Changing a minibinder against a TonB C-terminal domain

The binder covers an exposed strand at the target's C-terminus and a neighbouring loop rich in proline and aliphatic residues. The target is a TonB C-terminal domain-containing protein from Accumulibacter sp. All structures and shifts in binding described here are computed, not measured.

Target: MADEPDILDGYLPTNELTVPPTPESPIVILPPEHPDWMQFKGHVTLVLYIGESGVIDKIHPENSNLPASIEKLAIDTFQNARMRAGERNGQPRKAKMKILVEFEAL

Starting binder: NSNYDPIIKVTYYRKGKPLAIITIEWIDPEASEKERKKIKKETEKEIKKQAGDKYDFDVEVENEKRKLQ

Co-folded model of the target and the binder:
Amino acid sequence: MADEPDILDGYLPTNELTVPPTPESPIVILPPEHPDWMQFKGHVTLVLYIGESGVIDKIHPENSNLPASIEKLAIDTFQNARMRAGERNGQPRKAKMKILVEFEAL
Amino acid sequence: NSNYDPIIKVTYYRKGKPLAIITIEWIDPEASEKERKKIKKETEKEIKKQAGDKYDFDVEVENEKRKLQ
């Protein structure tokens, strides 16, 4: 099995693609089952690195103020998602894109 | 571009009580009004597929244009 280091060369930002990656079905996050922190509000930006097949190769969180368990929920939700690959001039290309996820427990 | 990359806000309820608001914002794209309605319906369907009748919920779908204006 190939090693996947943190070096992410070849992942094009969306402004270099003619067709950006899109989810094959809507990505949804269900409420955490047992948050001891029912009144928190937080966010994370996820950088998705999406391969030529539409598989998400890596997710890098940025600017997170979430508890670790909630951040893991967000990452795992997107890790399990299937994407249609990005394209440049009709050819599938590796892509990176940013997603903002916000949580507010009520 | 993509028809599925707007701001998607879901408010979850259980037994008539508000439980959580979870928002996913796809930072670069925007969607037409027709595309936003389609995303709303498909998101509702996906929540029901994953959670059955566990939650009542309200899905709102918007673009980021108001942040730029």
């Amino acid at each position: 099995m190939a090693d996947e280091p943190d070096i992410l060369d070849g992942y094009l930002p969306t402004n270099e693609l003619t067709v950006p990656p899109t989810p094959e079905s809507p990505i949804v996050i269900l409420p955490p089952e047992h948050p001891d922190w029912m009144q928190f509000k937080g966010h994370v930006t996820l950088v998705l690195y999406i391969g030529e097949s539409g598989v998400i190769d890596k997710i890098h969180p940025e600017n997170s103020n979430l508890p670790a368990s909630i951040e893991k929920l967000a990452i795992d939700t997107f890790q399990n998602a299937r994407m249609r690959a990005g394209e440049r001039n009709g050819q599938p290309r590796k892509a990176k894109m940013k997603i903002l996820v916000e949580f507010e427990a009520l | 571009n993509s028809n599925y990359d707007p701001i998607i806000k879901v408010t979850y309820y259980r037994k008539g009580k508000p439980l959580a608001i979870i928002t996913i914002e796809w930072i670069d794209p925007e969607a037409s009004e027709k595309e936003r309605k389609k995303i709303k319906k498909e998101t509702e369907k996906e929540i029901k597929k994953q959670a059955g009748d566990k939650y009542d919920f309200d899905v709102e779908v918007e673009n980021e244009k108001r942040k730029l204006q």

The 69-residue binder pairs its second strand with the target's L100, E102, E104 and L106 through backbone hydrogen bonds. Its helix lies over the target's P26, V28 and L30. This is the initial working design, and every change names a binder residue.

The first candidate carries E46K, A51M and K54N, and predicted affinity decreases. In the helix, K46 adds a hydrogen bond to the target's P26 backbone, and M51 still meets target L30. The loop at 54 loses its salt bridge to target E33, but the cost cannot be assigned to one change.

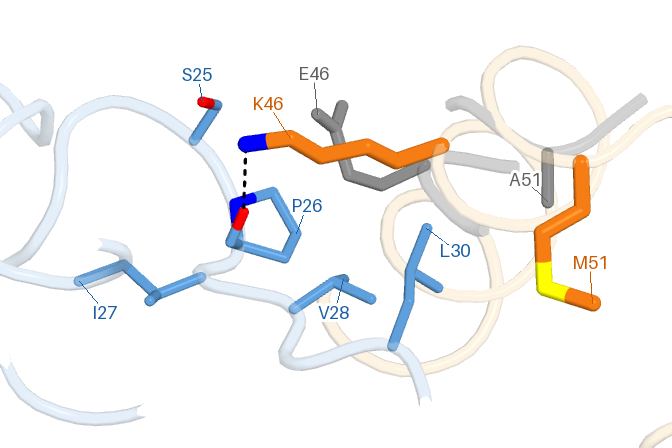
E46K and A51M near target P26, V28 and L30, with old side chains gray, new ones orange and target residues blue. Here and below, any dashes link polar atoms that lie close in one sampled model; some don't hold up in repeat predictions, and the text doesn't count them.

With L19F, W26F and I47F, predicted affinity is far lower. On the second strand, F26 keeps the target's P23 and I99 but lacks tryptophan's reach to its I27, F78, M83 and M97. F19 and F47 retain their partners, while binder A51 leaves target L30, perhaps because the bulkier F47 displaces the helix.

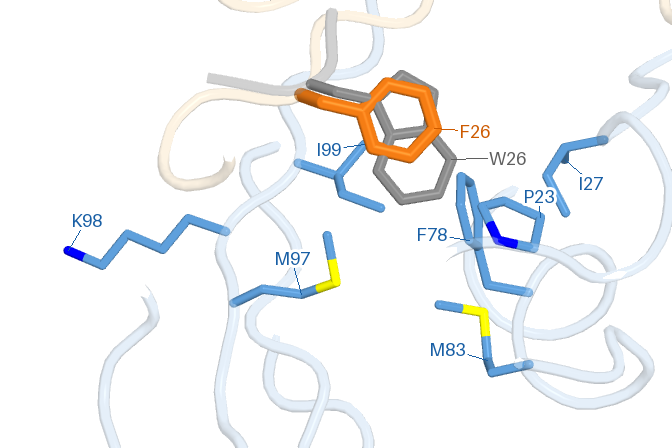
W26F among target P23, I27, F78, M83, M97 and I99.

N1P, Y12E and I24V together are predicted to be strongly deleterious. The binder adopts another pose. First-strand Y12 had hydrogen-bonded to the target's I29 backbone and rested on its L30 and P31, whereas E12 meets target W37. V24 loses target I29 and F78, and P1 finds target L17 and T18.

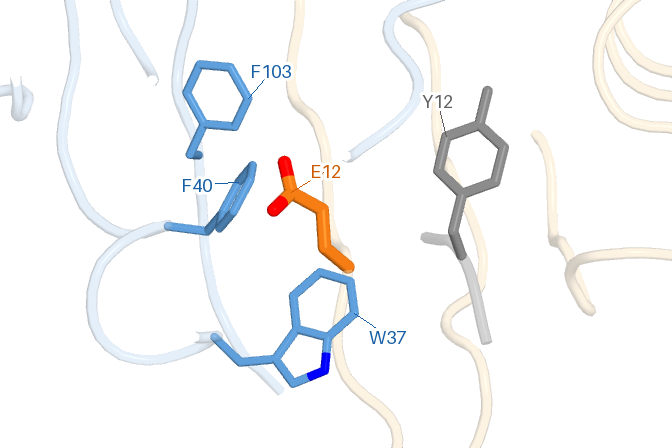
Y12E with target W37, F40 and F103, the old binder overlaid on the new pose.

Next come I21M, T23N and E46L, and the modelled interaction gets weaker. Strand pairing survives, but M21 gives up isoleucine's contact with target L106. N23 adds a hydrogen bond to target E102, and L46 reaches target P26. Replacing two beta-branched residues, which favor strands, may outweigh these gains.

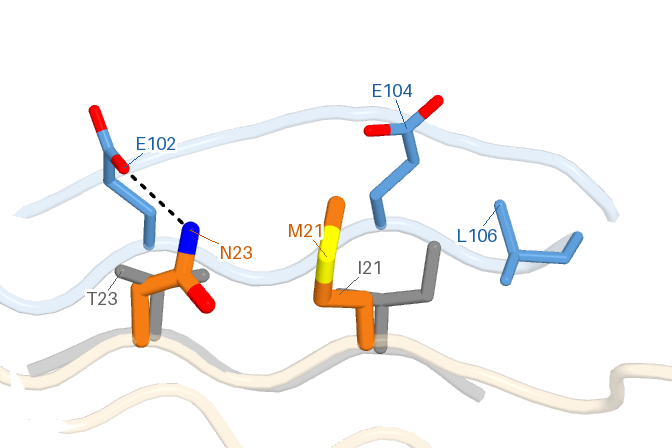
I21M and T23N beside target E102, E104 and L106.

For Y12N, I21L and E42R, predicted affinity decreases sharply. The binder shifts, losing backbone bonds to target L100, E102 and L106. N12 only grazes the target's C-terminus and L21 its loop, while R42 stays on target P26. The small amide probably cannot replace tyrosine's ring as an anchor.

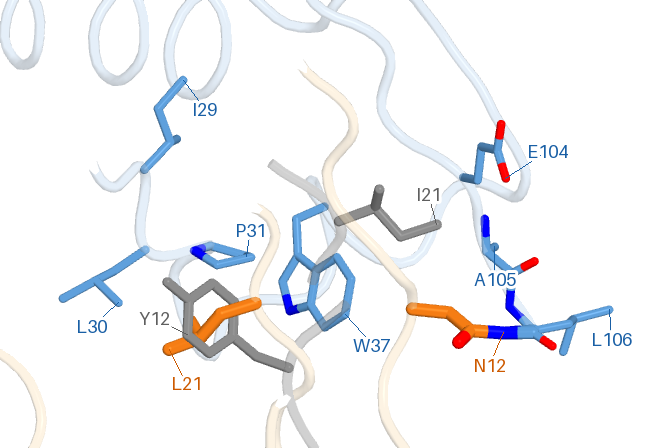
Y12N and I21L with target I29 to P31 and E104 to L106, the old binder overlaid on the new pose.

The combination E25T, W26E and P29I is expected to enhance affinity. T25 keeps its backbone bond to target L100, though not its side-chain contact, and E26 retains only target I99. In the following loop, where proline made no lasting contact, I29 settles against target T14, P20 and M97. This hydrophobic patch and threonine's strand preference may explain the gain, and tryptophan evidently is dispensable here. All three changes enter the working design.

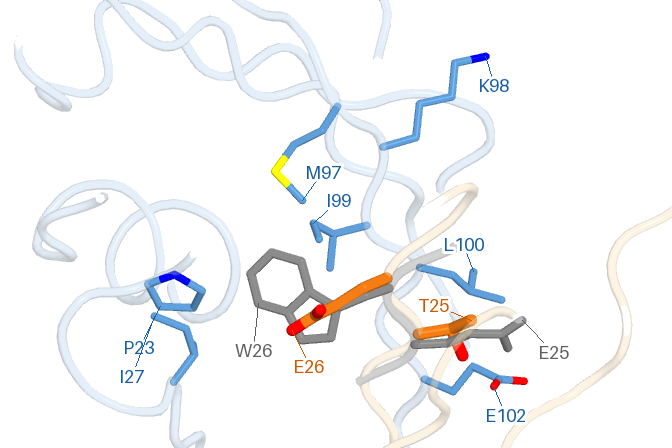
W26E and E25T near target P23, I27 and M97 to L100.

After A20S, I47T and Y55E, predicted affinity is much lower. No pose emerges with confidence, so the new contacts are unknown. Binder A20 and Y55 had rested on target P31, and I47 on target V28. Polar replacements plausibly suit these nonpolar spots poorly.

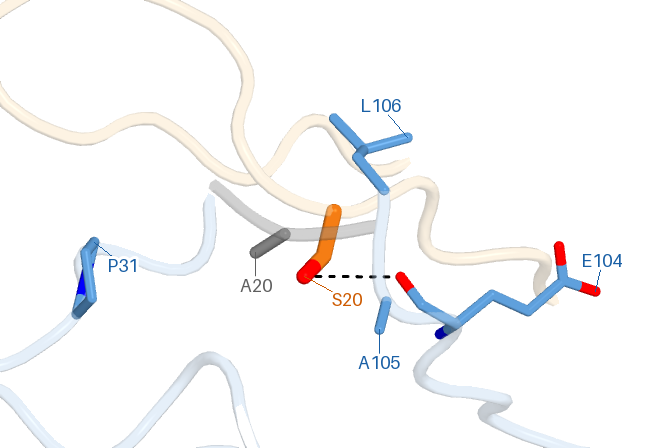
A20S near target P31, E104, A105 and L106.

Y12W, I21W and E42Q are expected to reduce affinity greatly. W12 still covers target L30 and P31 but loses tyrosine's hydrogen bond. W21 gains contact with target E104, and Q42 remains on target P26. Binder L19 and A20 both leave target P31, suggesting that the larger rings disturb the fit.

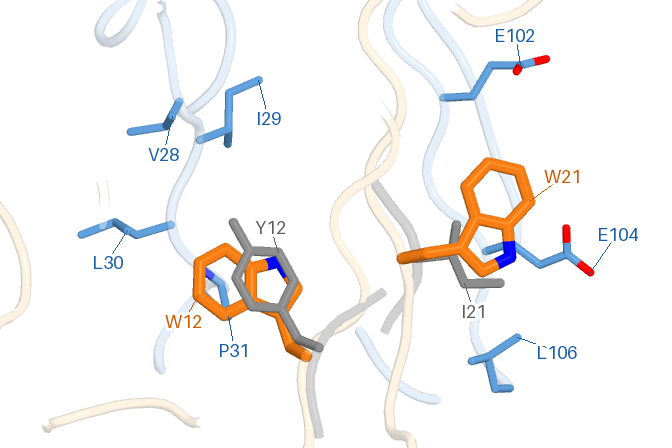
I21W and Y12W near target V28 to P31, E104 and L106.

A candidate with A20V, T23K and T43V has far lower predicted affinity. The pose slides, V20 leaves target P31, and K23 touches target E102 without the former backbone bond. V43 in the helix gains target P26. There may be little room beyond a methyl group at 20.

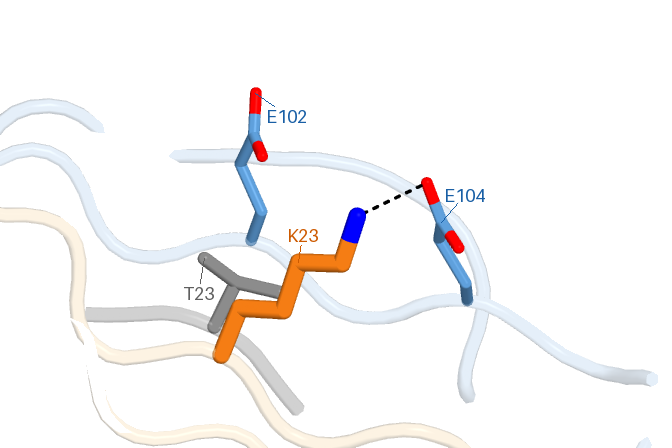
T23K beside target E102 and E104.

With P18D, I21V and T25Q, the modelled interaction gets much weaker. The strand appears to slip out of register: the backbone bonds to target L106 and E104 pass from binder 19 and 21 to 18 and 20. V21 now faces target P31 and F103, and Q25 trades its bond to target L100 for contact with target M97 and I99.

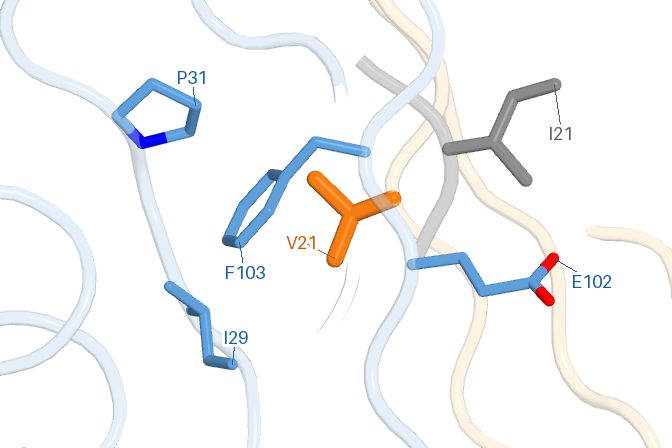
I21V with target I29, P31, E102 and F103, the old binder overlaid on the new pose.

Introducing E26R, E42V and I47R lowers predicted affinity steeply. R26 and R47 add hydrogen bonds to the target backbone at P21 and I27 respectively, and V42 stays on target P26. Binder A51 loses target L30, as it did alongside I47F, hinting that a larger residue at 47 unseats the helix.

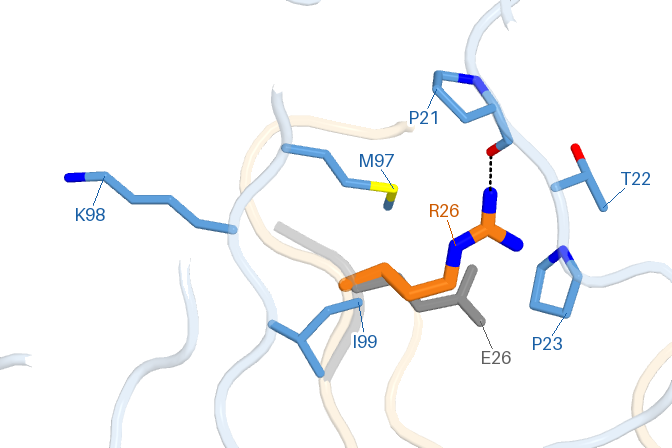
E26R near target P21 to P23 and M97 to I99.

N1H, P6L and D28G are predicted to be beneficial. Neither terminal position 1 nor first-strand position 6 holds the target before or after, and G28 in the loop loses a backbone hydrogen bond to target T14. The contacts do not explain the gain, though removing proline from a strand could help the fold. These changes join the working design.

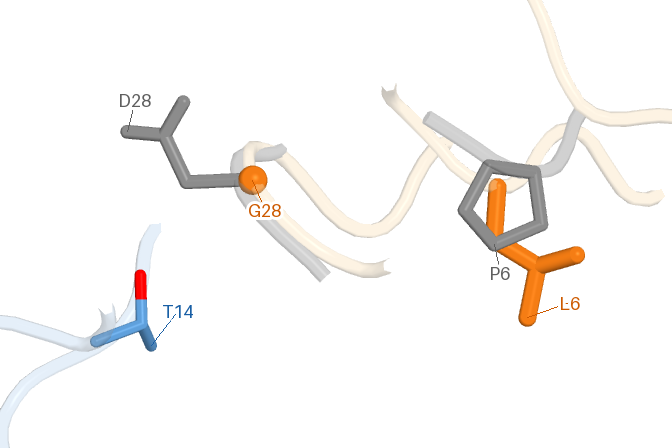
D28G and P6L, with target T14.

E42F, T43S and K54I leave predicted affinity essentially unchanged and are not kept. F42 extends from target P26 to S25, and S43, like threonine, only skims the loop. I54 loses the salt bridge to target E33, which suggests that this pair is not essential.

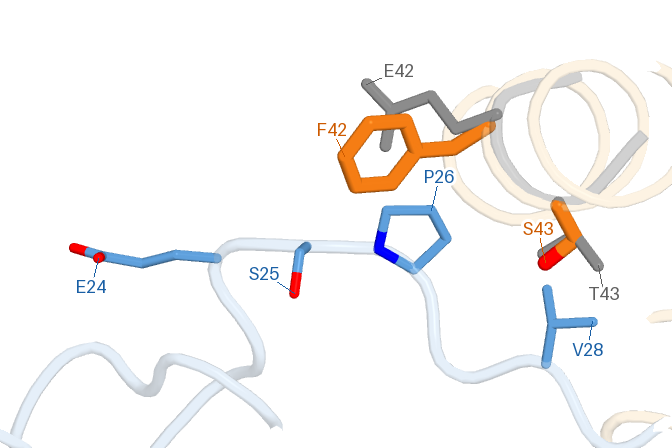
E42F and T43S near target E24, S25, P26 and V28.

The set P18A, I24N and I27V is predicted to be neutral, so the working design stands. A18 largely lets go of target L106, and V27 preserves pairing with target K98. N24 exchanges contact with target I27, I29 and F78 for a hydrogen bond to the target's I27 backbone, possibly an even trade.

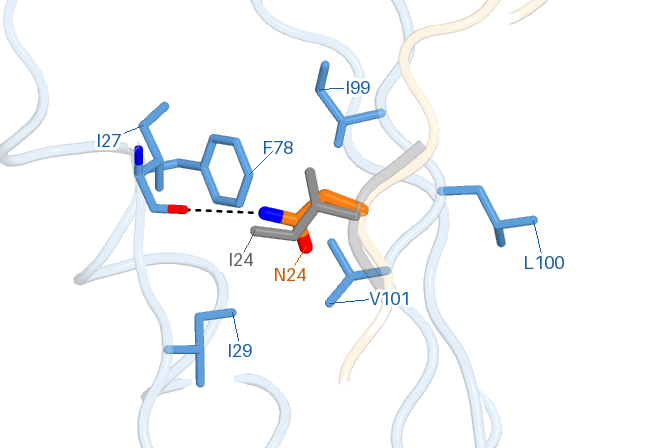
I24N near target I27, I29, F78 and I99 to V101.

Predicted affinity drops heavily with P18K, T23I and I29Y. The binder docks differently, with K18 away from target L106 and I23 no longer paired with target E102. Y29 keeps target P20 but swaps target M97 for T22. Isoleucine also favors strands, so that preference alone cannot account for threonine's value at 23.

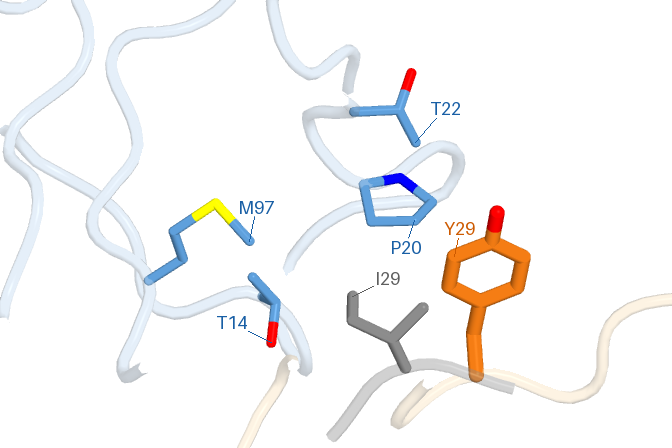
I29Y near target T14, P20, T22 and M97.

L19R, I22L and I27L make little difference to predicted affinity and are set aside. R19 leaves target P31 but keeps its backbone bond to target L106. L22 still meets target I29 and F103, and L27 still pairs with target K98, as might be expected of similar aliphatic side chains.

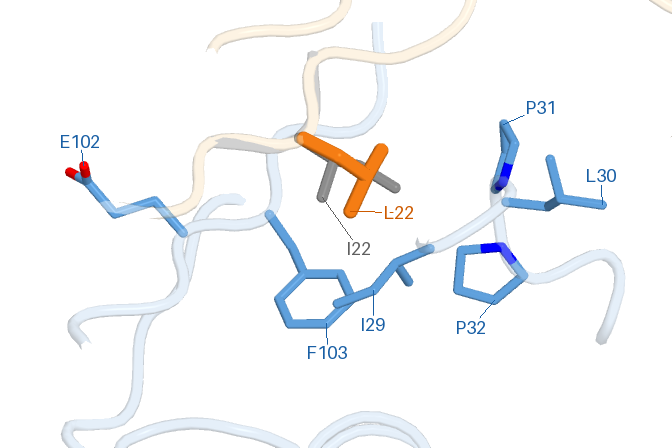
I22L near target I29 to P32, E102 and F103.

The best design overall carries N1H, P6L, E25T, W26E, D28G and P29I. Its predicted affinity is far higher than at the start, and its interface is modelled with confidence.

Final binder: HSNYDLIIKVTYYRKGKPLAIITITEIGIEASEKERKKIKKETEKEIKKQAGDKYDFDVEVENEKRKLQ

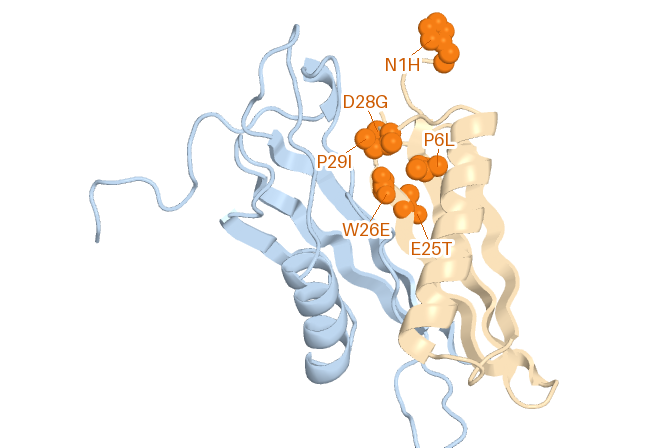
The final complex, with the target pale blue, the binder pale orange and changed side chains as orange spheres.

Because changes came in groups, single-position preferences are inferences. The predictions favor a binder strand held in register, with positions 19, 21, 23, 25 and 27 paired to target L106, E104, E102, L100 and K98. They favor isoleucine at 21, threonine at 23 and 25, an aliphatic residue at 22 against target I29 and F103, and isoleucine at 29 against target P20 and M97.

Along the target's loop, they favor tyrosine at 12 for both its ring and its hydroxyl, a small alanine at 20 on target P31, and isoleucine at 47 on target V28. Binder positions 24, 27, 42 and 54 tolerate some substitutions, and 26 needs no aromatic ring. The predictions argue against charge at 18, extra bulk or polarity at 20 and 47, replacing Y12, I21 or T23, and anything that shifts the strand pairing, even when it brings new hydrogen bonds.